# Mutating a nanobody against Loki profilin-2

The target was Loki profilin-2, from the archaeon Lokiarchaeum sp. Its binding site was an acidic surface formed by a helix, strand residues and neighbouring loops.

Target sequence: MSEKIEGIIDDLLNVEENADAIAIIGKDGQIVTQTENWNVSNDLEIINELLNEKLALGEKGITSLSIQGIKYMIVENTEERKIGTNITGKGHVLICPIPIGGPGALIAYVNPRAGPRDLLFNVQEYAKKLINLI

Starting nanobody: EVQLVESGGRLVRTGGSLRLSCAASGLFIYKYTMSWFRQAPGKEREVVADIYLDGSYTWHADFVKGRFTISRDNAKNTVYLQMNSLKPEDTAVYYCARRSIFLLSKSYHWGQGTQVTVSS

Predicted structure:
């Protein structure tokens, strides 16, 4: 695993207090790395379906996903970002496709103390740093 | 820049107590497994205790179990090692360490160390 990818993720975790876990999906749809507190390996099928779906104008696409047994309702689904929230207050998932439209992604768990959009700009900026590394 | 700065090491008598501190900057310690290691002269570093990222679980090596306790204060971004019933064989440089957060990595970021010396 590249030390550069690890450094970028460490930096993100330490500028965004409410980003508690990260997973990186490569261009081949496989996990490049993930933090030890969050294992998305059993959820790759739905993650890759979400990253690779092609939506017509007005089409909603996938409306929920589960990661490690927690269900997230998708509240935003674009080629630039996908945002899920757990309706019982167990947090949010922010998915930033890399490049825009996929097939890779930075996926962040956002703790419930934050709103799902509070971290969006910084997480997207850090996802851009990975585009030539995955 | 991640920095781990240990303090509190000093000379103590056998049977004495000591509390080591590890002040962290450049990271939120609650997001990582944090460890204390020690290295006696001429020996390899050995793990003394771990505190896991969720804070509910700690681990202590058998040679210190019942005598040493790892803890943390997230508000102060500081990890502690309470050392009781000290023995001469506890004499070592004690290091605070942050374990890599990545599932397959076993690397650490190390502090500078603090000397503990236990005399008769």
């Amino acid at each position: 695993m590249s030390e550069k990818i690890e450094g970028i993720i460490d930096d993100l975790l330490n500028v965004e207090e409410n980003a508690d876990a990260i997973a990186i999906i490569g261009k081949d749809g496989q996990i490049v790395t993930q933090t030890e507190n969050w294992n998305v390996s059993n959820d790759l099928e739905i993650i890759n379906e979400l990253l690779n779906e092609k939506l017509a104008l007005g089409e909603k696409g996938i409306t929920s996903l589960s990661i490690q047994g927690i269900k997230y309702m998708i509240v935003e689904n674009t080629e630039e970002r996908k945002i899920g929230t757990n309706i019982t207050g167990k947090g949010h998932v922010l998915i930033c496709p890399i490049p825009i439209g996929g097939p890779g992604a930075l996926i962040a768990y956002v703790n419930p103390r934050a709103g799902p959009r509070d971290l969006l700009f910084n997480v997207q900026e850090y996802a851009k740093k990975l585009i030539n590394l995955i | 820049e991640v920095q781990l700065v240990e303090s509190g090491g000093r000379l103590v008598r056998t049977g004495g107590s000591l509390r080591l501190s590890c002040a962290a900057s450049g990271l939120f310690i609650y997001k990582y497994t944090m460890s204390w290691f020690r290295q006696a002269p001429g020996k390899e570093r050995e793990v003394v205790a771990d505190i896991y990222l969720d804070g509910s679980y700690t681990w202590h090596a058998d040679f210190v179990k019942g005598r040493f306790t790892i803890s943390r204060d997230n508000a102060k971004n500081t990890v502690y090692l309470q050392m009781n019933s000290l023995k001469p064989e506890d004499t070592a440089v004690y290091y605070c360490a942050r374990r890599s957060i990545f599932l397959l990595s076993k690397s650490y970021h190390w502090g500078q160390g603090t000397q503990v010396t236990v005399s008769s």

Residues were numbered sequentially along each chain, not by an antibody scheme. Every structure and change in binding was computed rather than measured. Each step mutated the best nanobody so far, called the incumbent.

Step 1. Phenylalanine 28 to valine and threonine 33 to serine in CDR1 were combined with leucine 103 to arginine in CDR3. The starting nanobody could not be placed reliably on the target, so its contacts were unknown. The variant was predicted to underperform the incumbent. Its own placement was also uncertain, leaving the loss unexplained.

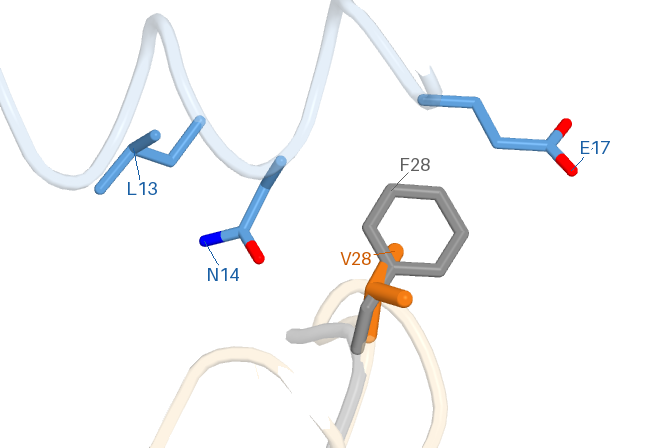
Phenylalanine 28 to valine, with the old side chain gray, the new one orange, and target Leu13, Asn14 and Glu17 blue. In every panel, a dashed line is a polar contact in that particular model; the discussion ignores those that don't recur across predictions.

Step 2. Phenylalanine 28 to leucine, threonine 33 to glutamate, arginine 99 to asparagine and phenylalanine 102 to lysine again replaced residues with no known partners. The modelled interface was plausibly less stable. No dependable structure emerged to show why.

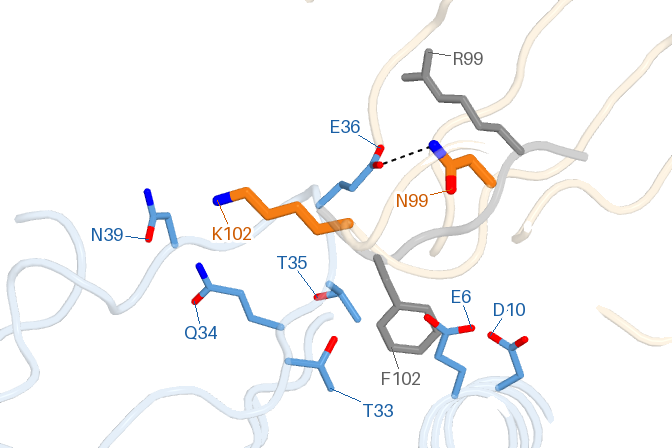
Phenylalanine 102 to lysine and arginine 99 to asparagine, with target Glu6, Asp10 and Glu36.

Step 3. Phenylalanine 28 to asparagine, tyrosine 30 to aspartate and threonine 33 to tyrosine all fell in CDR1. Predicted affinity decreased. An added carboxylate might have suited the acidic site poorly, but there were no trustworthy contacts to check this against.

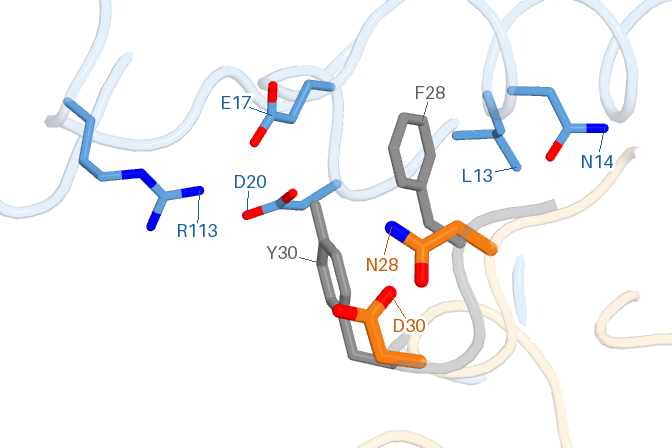
Phenylalanine 28 to asparagine and tyrosine 30 to aspartate, with target Asn14, Glu17 and Asp20.

Step 4. Phenylalanine 28 to threonine, tyrosine 30 to serine, isoleucine 101 to proline and phenylalanine 102 to leucine reduced the bulk of CDR1 and CDR3. They yielded a binder computed to be roughly equivalent to the incumbent, still without a settled position.

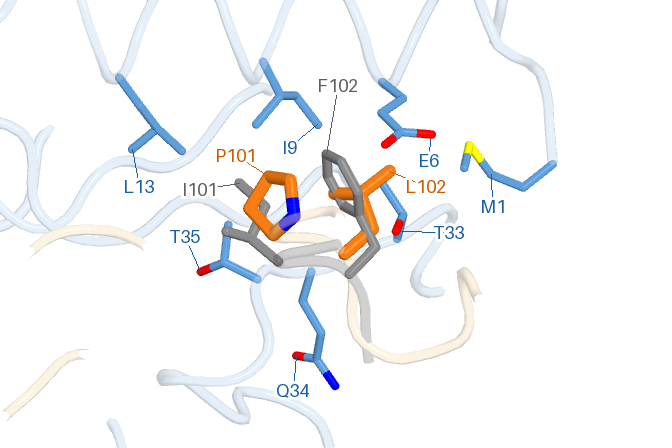
Phenylalanine 102 to leucine and isoleucine 101 to proline, with target Glu6, Ile9 and Leu13.

Step 5. Glycine 26 to leucine in CDR1 accompanied arginine 99 to tyrosine and phenylalanine 102 to threonine in CDR3. Predicted recognition of the target was about unchanged. The binding mode stayed unresolved, and the starting nanobody remained the incumbent.

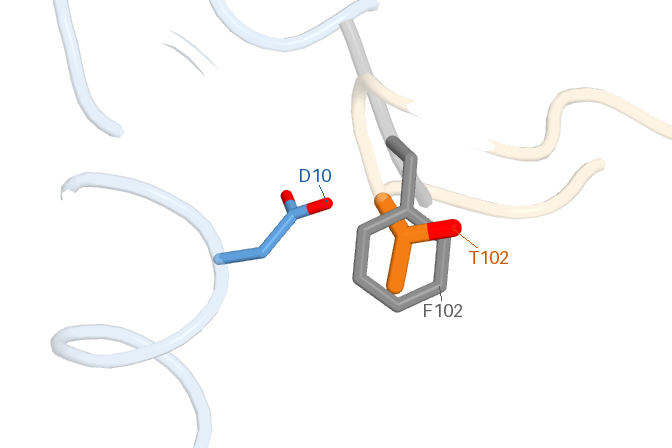
Phenylalanine 102 to threonine, with target Asp10 and the old binder superimposed on the new pose.

Step 6. Threonine 33 to serine, leucine 53 to tyrosine, isoleucine 101 to proline and leucine 103 to arginine spanned all three CDRs, at positions with no established contacts. The variant was predicted to outperform the incumbent by far and replaced it, now with a well-defined interface. Binder Ser33 hydrogen-bonded to target Glu36, and Tyr53 in CDR2 lay against target Glu36 and Asn37. In CDR3, Pro101 rested on target Asp10 and Leu13 and made a backbone-to-backbone hydrogen bond with Glu36. Binder Arg103 paired backbones with target Gln34, leaned on Gln34, Glu36 and Asn39, and hydrogen-bonded to the backbones of Glu36 and Trp38. Proline may have stiffened the loop for this pairing, while arginine complemented the acidic surface. Yet Ser33, Pro101 and Arg103 had all appeared in earlier variants that gained nothing, so the benefit probably depended on Tyr53 or on the combination.

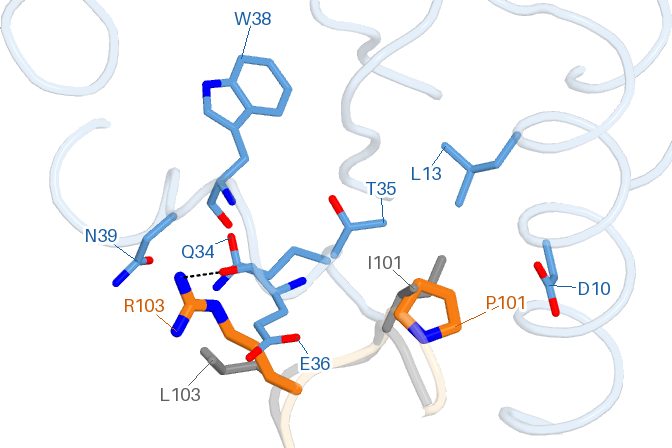
Leucine 103 to arginine and isoleucine 101 to proline, with target Asp10, Leu13, Gln34 and Glu36.

Step 7. The mutations were tyrosine 30 to threonine, tyrosine 53 to glutamine and proline 101 to asparagine. Binder Tyr30 had hydrogen-bonded to target Asp20 and the Glu17 backbone, and the other two had both touched target Glu36. The modelled interface was plausibly far less stable, and the nanobody lost its defined placement. Exchanging three rings for small or flexible polar groups may have cost both packing and rigidity.

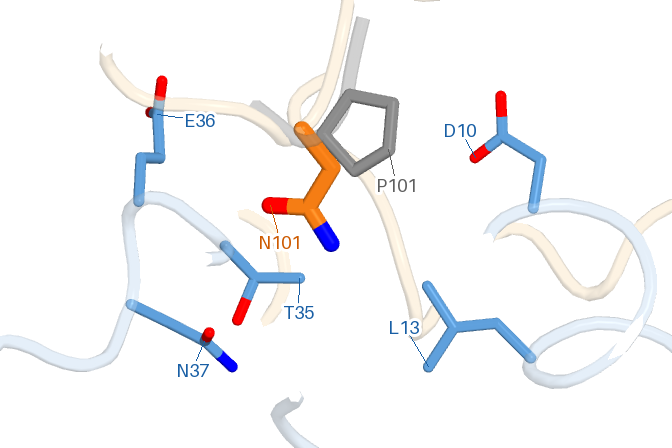
Proline 101 to asparagine, with target Asp10, Leu13 and Glu36.

Step 8. Tyrosine 52 to isoleucine and tyrosine 57 to glutamate in CDR2, with serine 107 to glutamate in CDR3, replaced residues that made no lasting target contact. Predicted affinity increased, and all three were kept. Binder Ile52 only grazed target Glu36, binder Glu57 found no regular partner, and binder Glu107 sat near the like-charged target Glu3. These contacts did not explain the gain.

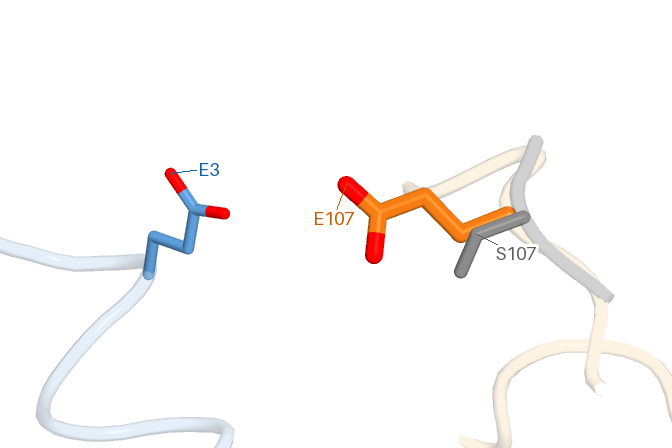
Serine 107 to glutamate, with target Glu3.

Step 9. Phenylalanine 28 to asparagine, tyrosine 32 to glutamine and phenylalanine 102 to tyrosine altered three aromatic residues. Binder Phe28 had lain against target Asn14 and Glu17, Tyr32 had hydrogen-bonded to target Asp10 and Asn14, and Phe102 had nestled among target Glu6, Ile9, Asp10, Thr33 and Thr35. The mutations yielded a binder predicted to be much looser, with no clear position. The patch around target Ile9 may have disfavored an added hydroxyl, although the lost CDR1 rings could equally have been responsible.

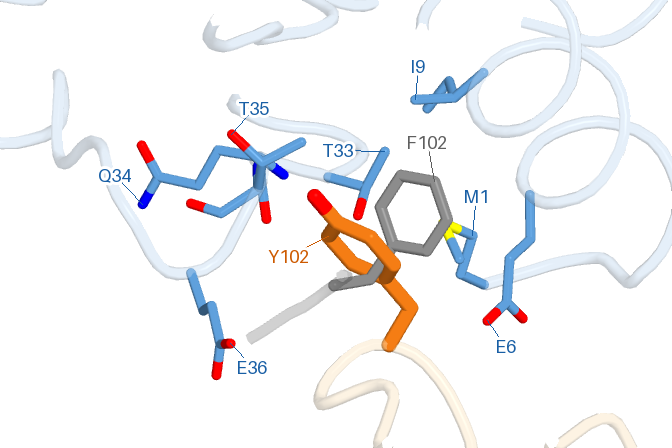
Phenylalanine 102 to tyrosine, with target Glu6, Ile9, Thr33 and Thr35.

Step 10. Phenylalanine 28 to valine, tyrosine 30 to serine, phenylalanine 102 to leucine and glutamate 107 to threonine shrank residues touching target Asn14, Asp20 and Ile9 and removed the charge near Glu3. Predicted recognition was poorer. Binder Ser100, Ser105 and Thr107 gained hydrogen bonds to target Glu6, but binder Ser30 disengaged, and Leu102 no longer reached target Asp10 or Thr33. The new polar bonds apparently could not make up for the lost packing.

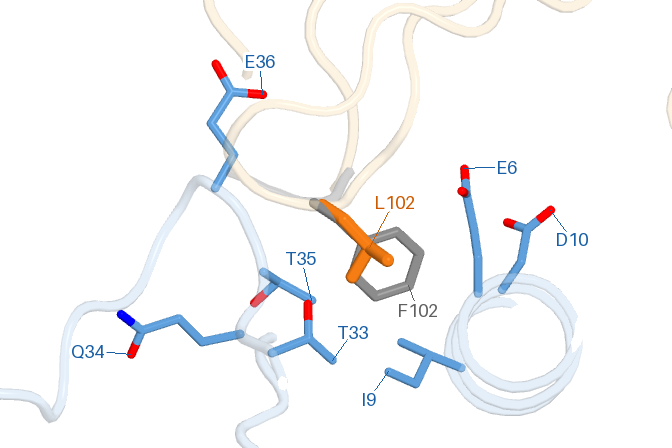
Phenylalanine 102 to leucine, with target Glu6, Ile9, Asp10 and Thr35.

Step 11. Phenylalanine 28 to valine came with isoleucine 29 to phenylalanine in CDR1 and leucine 104 to glycine in CDR3. Of the old residues, only Phe28 had consistently touched the target, at Asn14 and Glu17. The variant was predicted to outperform the incumbent and took its place. Binder Val28 kept both contacts and hydrogen-bonded through its backbone to target Asn14. Binder Tyr32 also settled against that asparagine, while Tyr30 and Lys31 lost their packing with target Asp20. Phe29 and Gly104 did not engage the target but may have reshaped their loops. Valine had also appeared in losing variants and could not be credited alone.

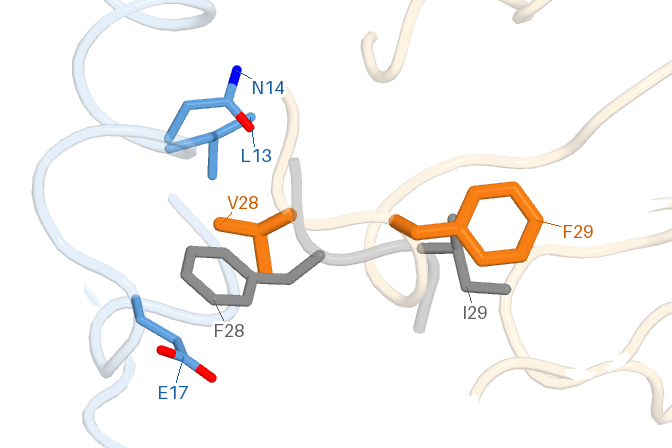
Phenylalanine 28 to valine and isoleucine 29 to phenylalanine, with target Leu13, Asn14 and Glu17.

Step 12. The mutations were valine 28 to isoleucine, tyrosine 30 to serine, serine 33 to threonine and tyrosine 53 to lysine. The first two positions had shared target Glu17, and the last two target Glu36. The modelled interface was plausibly much less stable. Binder Ile28 preserved valine's contacts, but Ser30, Thr33 and Lys53 all came away from the target, and Tyr32 and Pro101 lost contacts with target Asp10. Releasing target Glu36 may have loosened the wider interface, and lysine's positive charge did not rescue it.

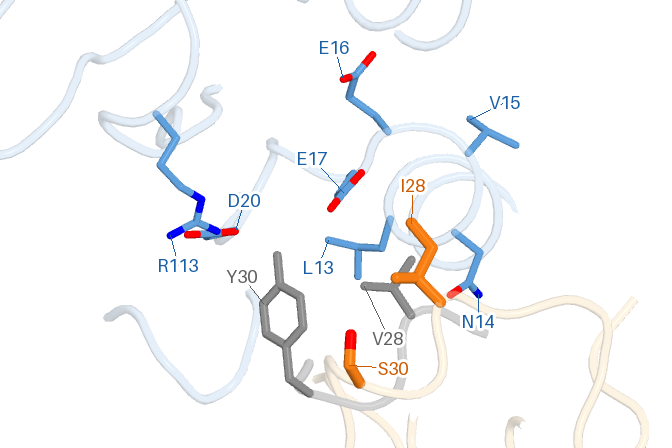
Valine 28 to isoleucine and tyrosine 30 to serine, with target Asn14, Glu17 and Asp20.

Step 13. Tyrosine 30 to serine removed a partner of target Glu17 and Asp20, while isoleucine 52 to tyrosine and tyrosine 53 to tryptophan enlarged residues beside target Glu36. Predicted affinity stayed about level, and the incumbent was retained. Binder Ser30 again disengaged, Tyr52 merely brushed target Glu36, and Trp53 still covered target Glu36 and Asn37. This suggested that binder Tyr30 was dispensable in this setting and that either aromatic ring could serve at position 53.

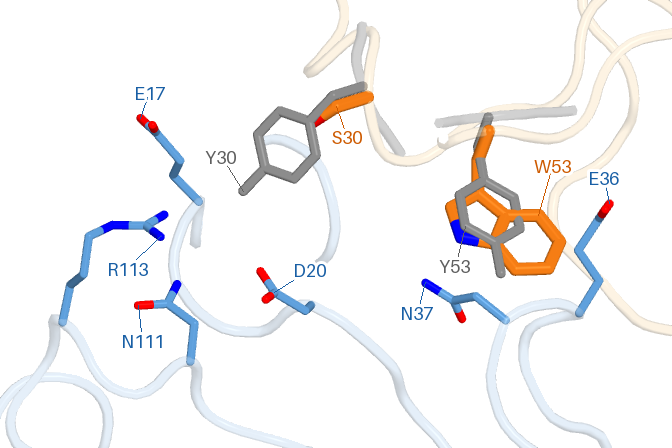
Tyrosine 53 to tryptophan and tyrosine 30 to serine, with target Glu17, Asp20, Glu36 and Asn37.

Step 14. Valine 28 to glutamine, phenylalanine 102 to serine and arginine 103 to histidine changed the residues facing target Asn14, Ile9 and the Gln34 to Asn39 stretch, respectively. Predicted recognition was far poorer, and the nanobody could no longer be positioned reliably. Losing both the hydrophobic ring and arginine's long hydrogen-bonding reach probably unseated CDR3.

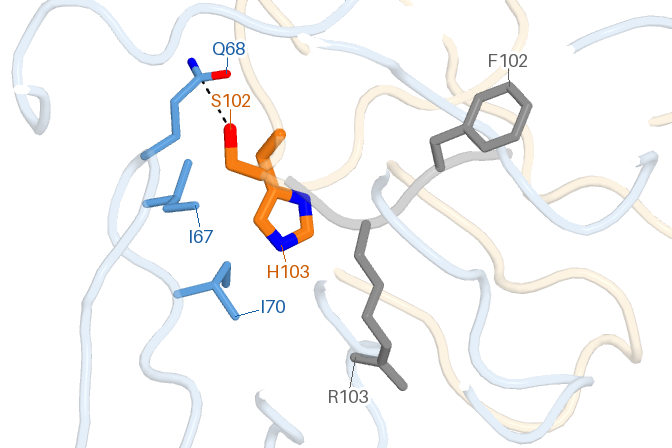
Phenylalanine 102 to serine and arginine 103 to histidine, with target Ile67, Gln68 and Ile70 and the old binder superimposed on the new pose.

The best design carried the mutations of steps 6, 8 and 11 and was predicted to bind far better than the starting nanobody.

Final sequence: EVQLVESGGRLVRTGGSLRLSCAASGLVFYKYSMSWFRQAPGKEREVVADIIYDGSETWHADFVKGRFTISRDNAKNTVYLQMNSLKPEDTAVYYCARRSPFRGSKEYHWGQGTQVTVSS

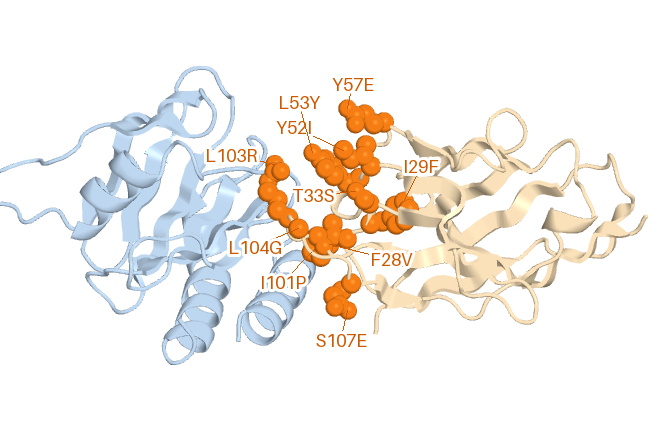
The final complex, with the target pale blue, the binder pale orange and side chains that differ from the start as orange spheres.

The predictions favored a CDR3 bridging the target's helix and strand: proline at 101 against target Asp10 and Leu13, phenylalanine at 102 over target Ile9, and arginine at 103 bonding to the target backbone. The unchanged binder Arg98 added a salt bridge to target Asp10. Around target Glu36, they favored a small hydrogen-bonding serine at binder position 33 and an aromatic ring at 53. In CDR1, a nonpolar residue at 28 and tyrosine at 32 met target Asn14, while Lys31 bonded to the backbone of target Leu13, Glu16, Glu17 and Ala19. The predictions disfavored variants with smaller or more polar residues at 102, flexible polar residues at 53, or replacements for binder Tyr32, Ser33, Pro101 or Arg103, although none of these mutations was tried alone.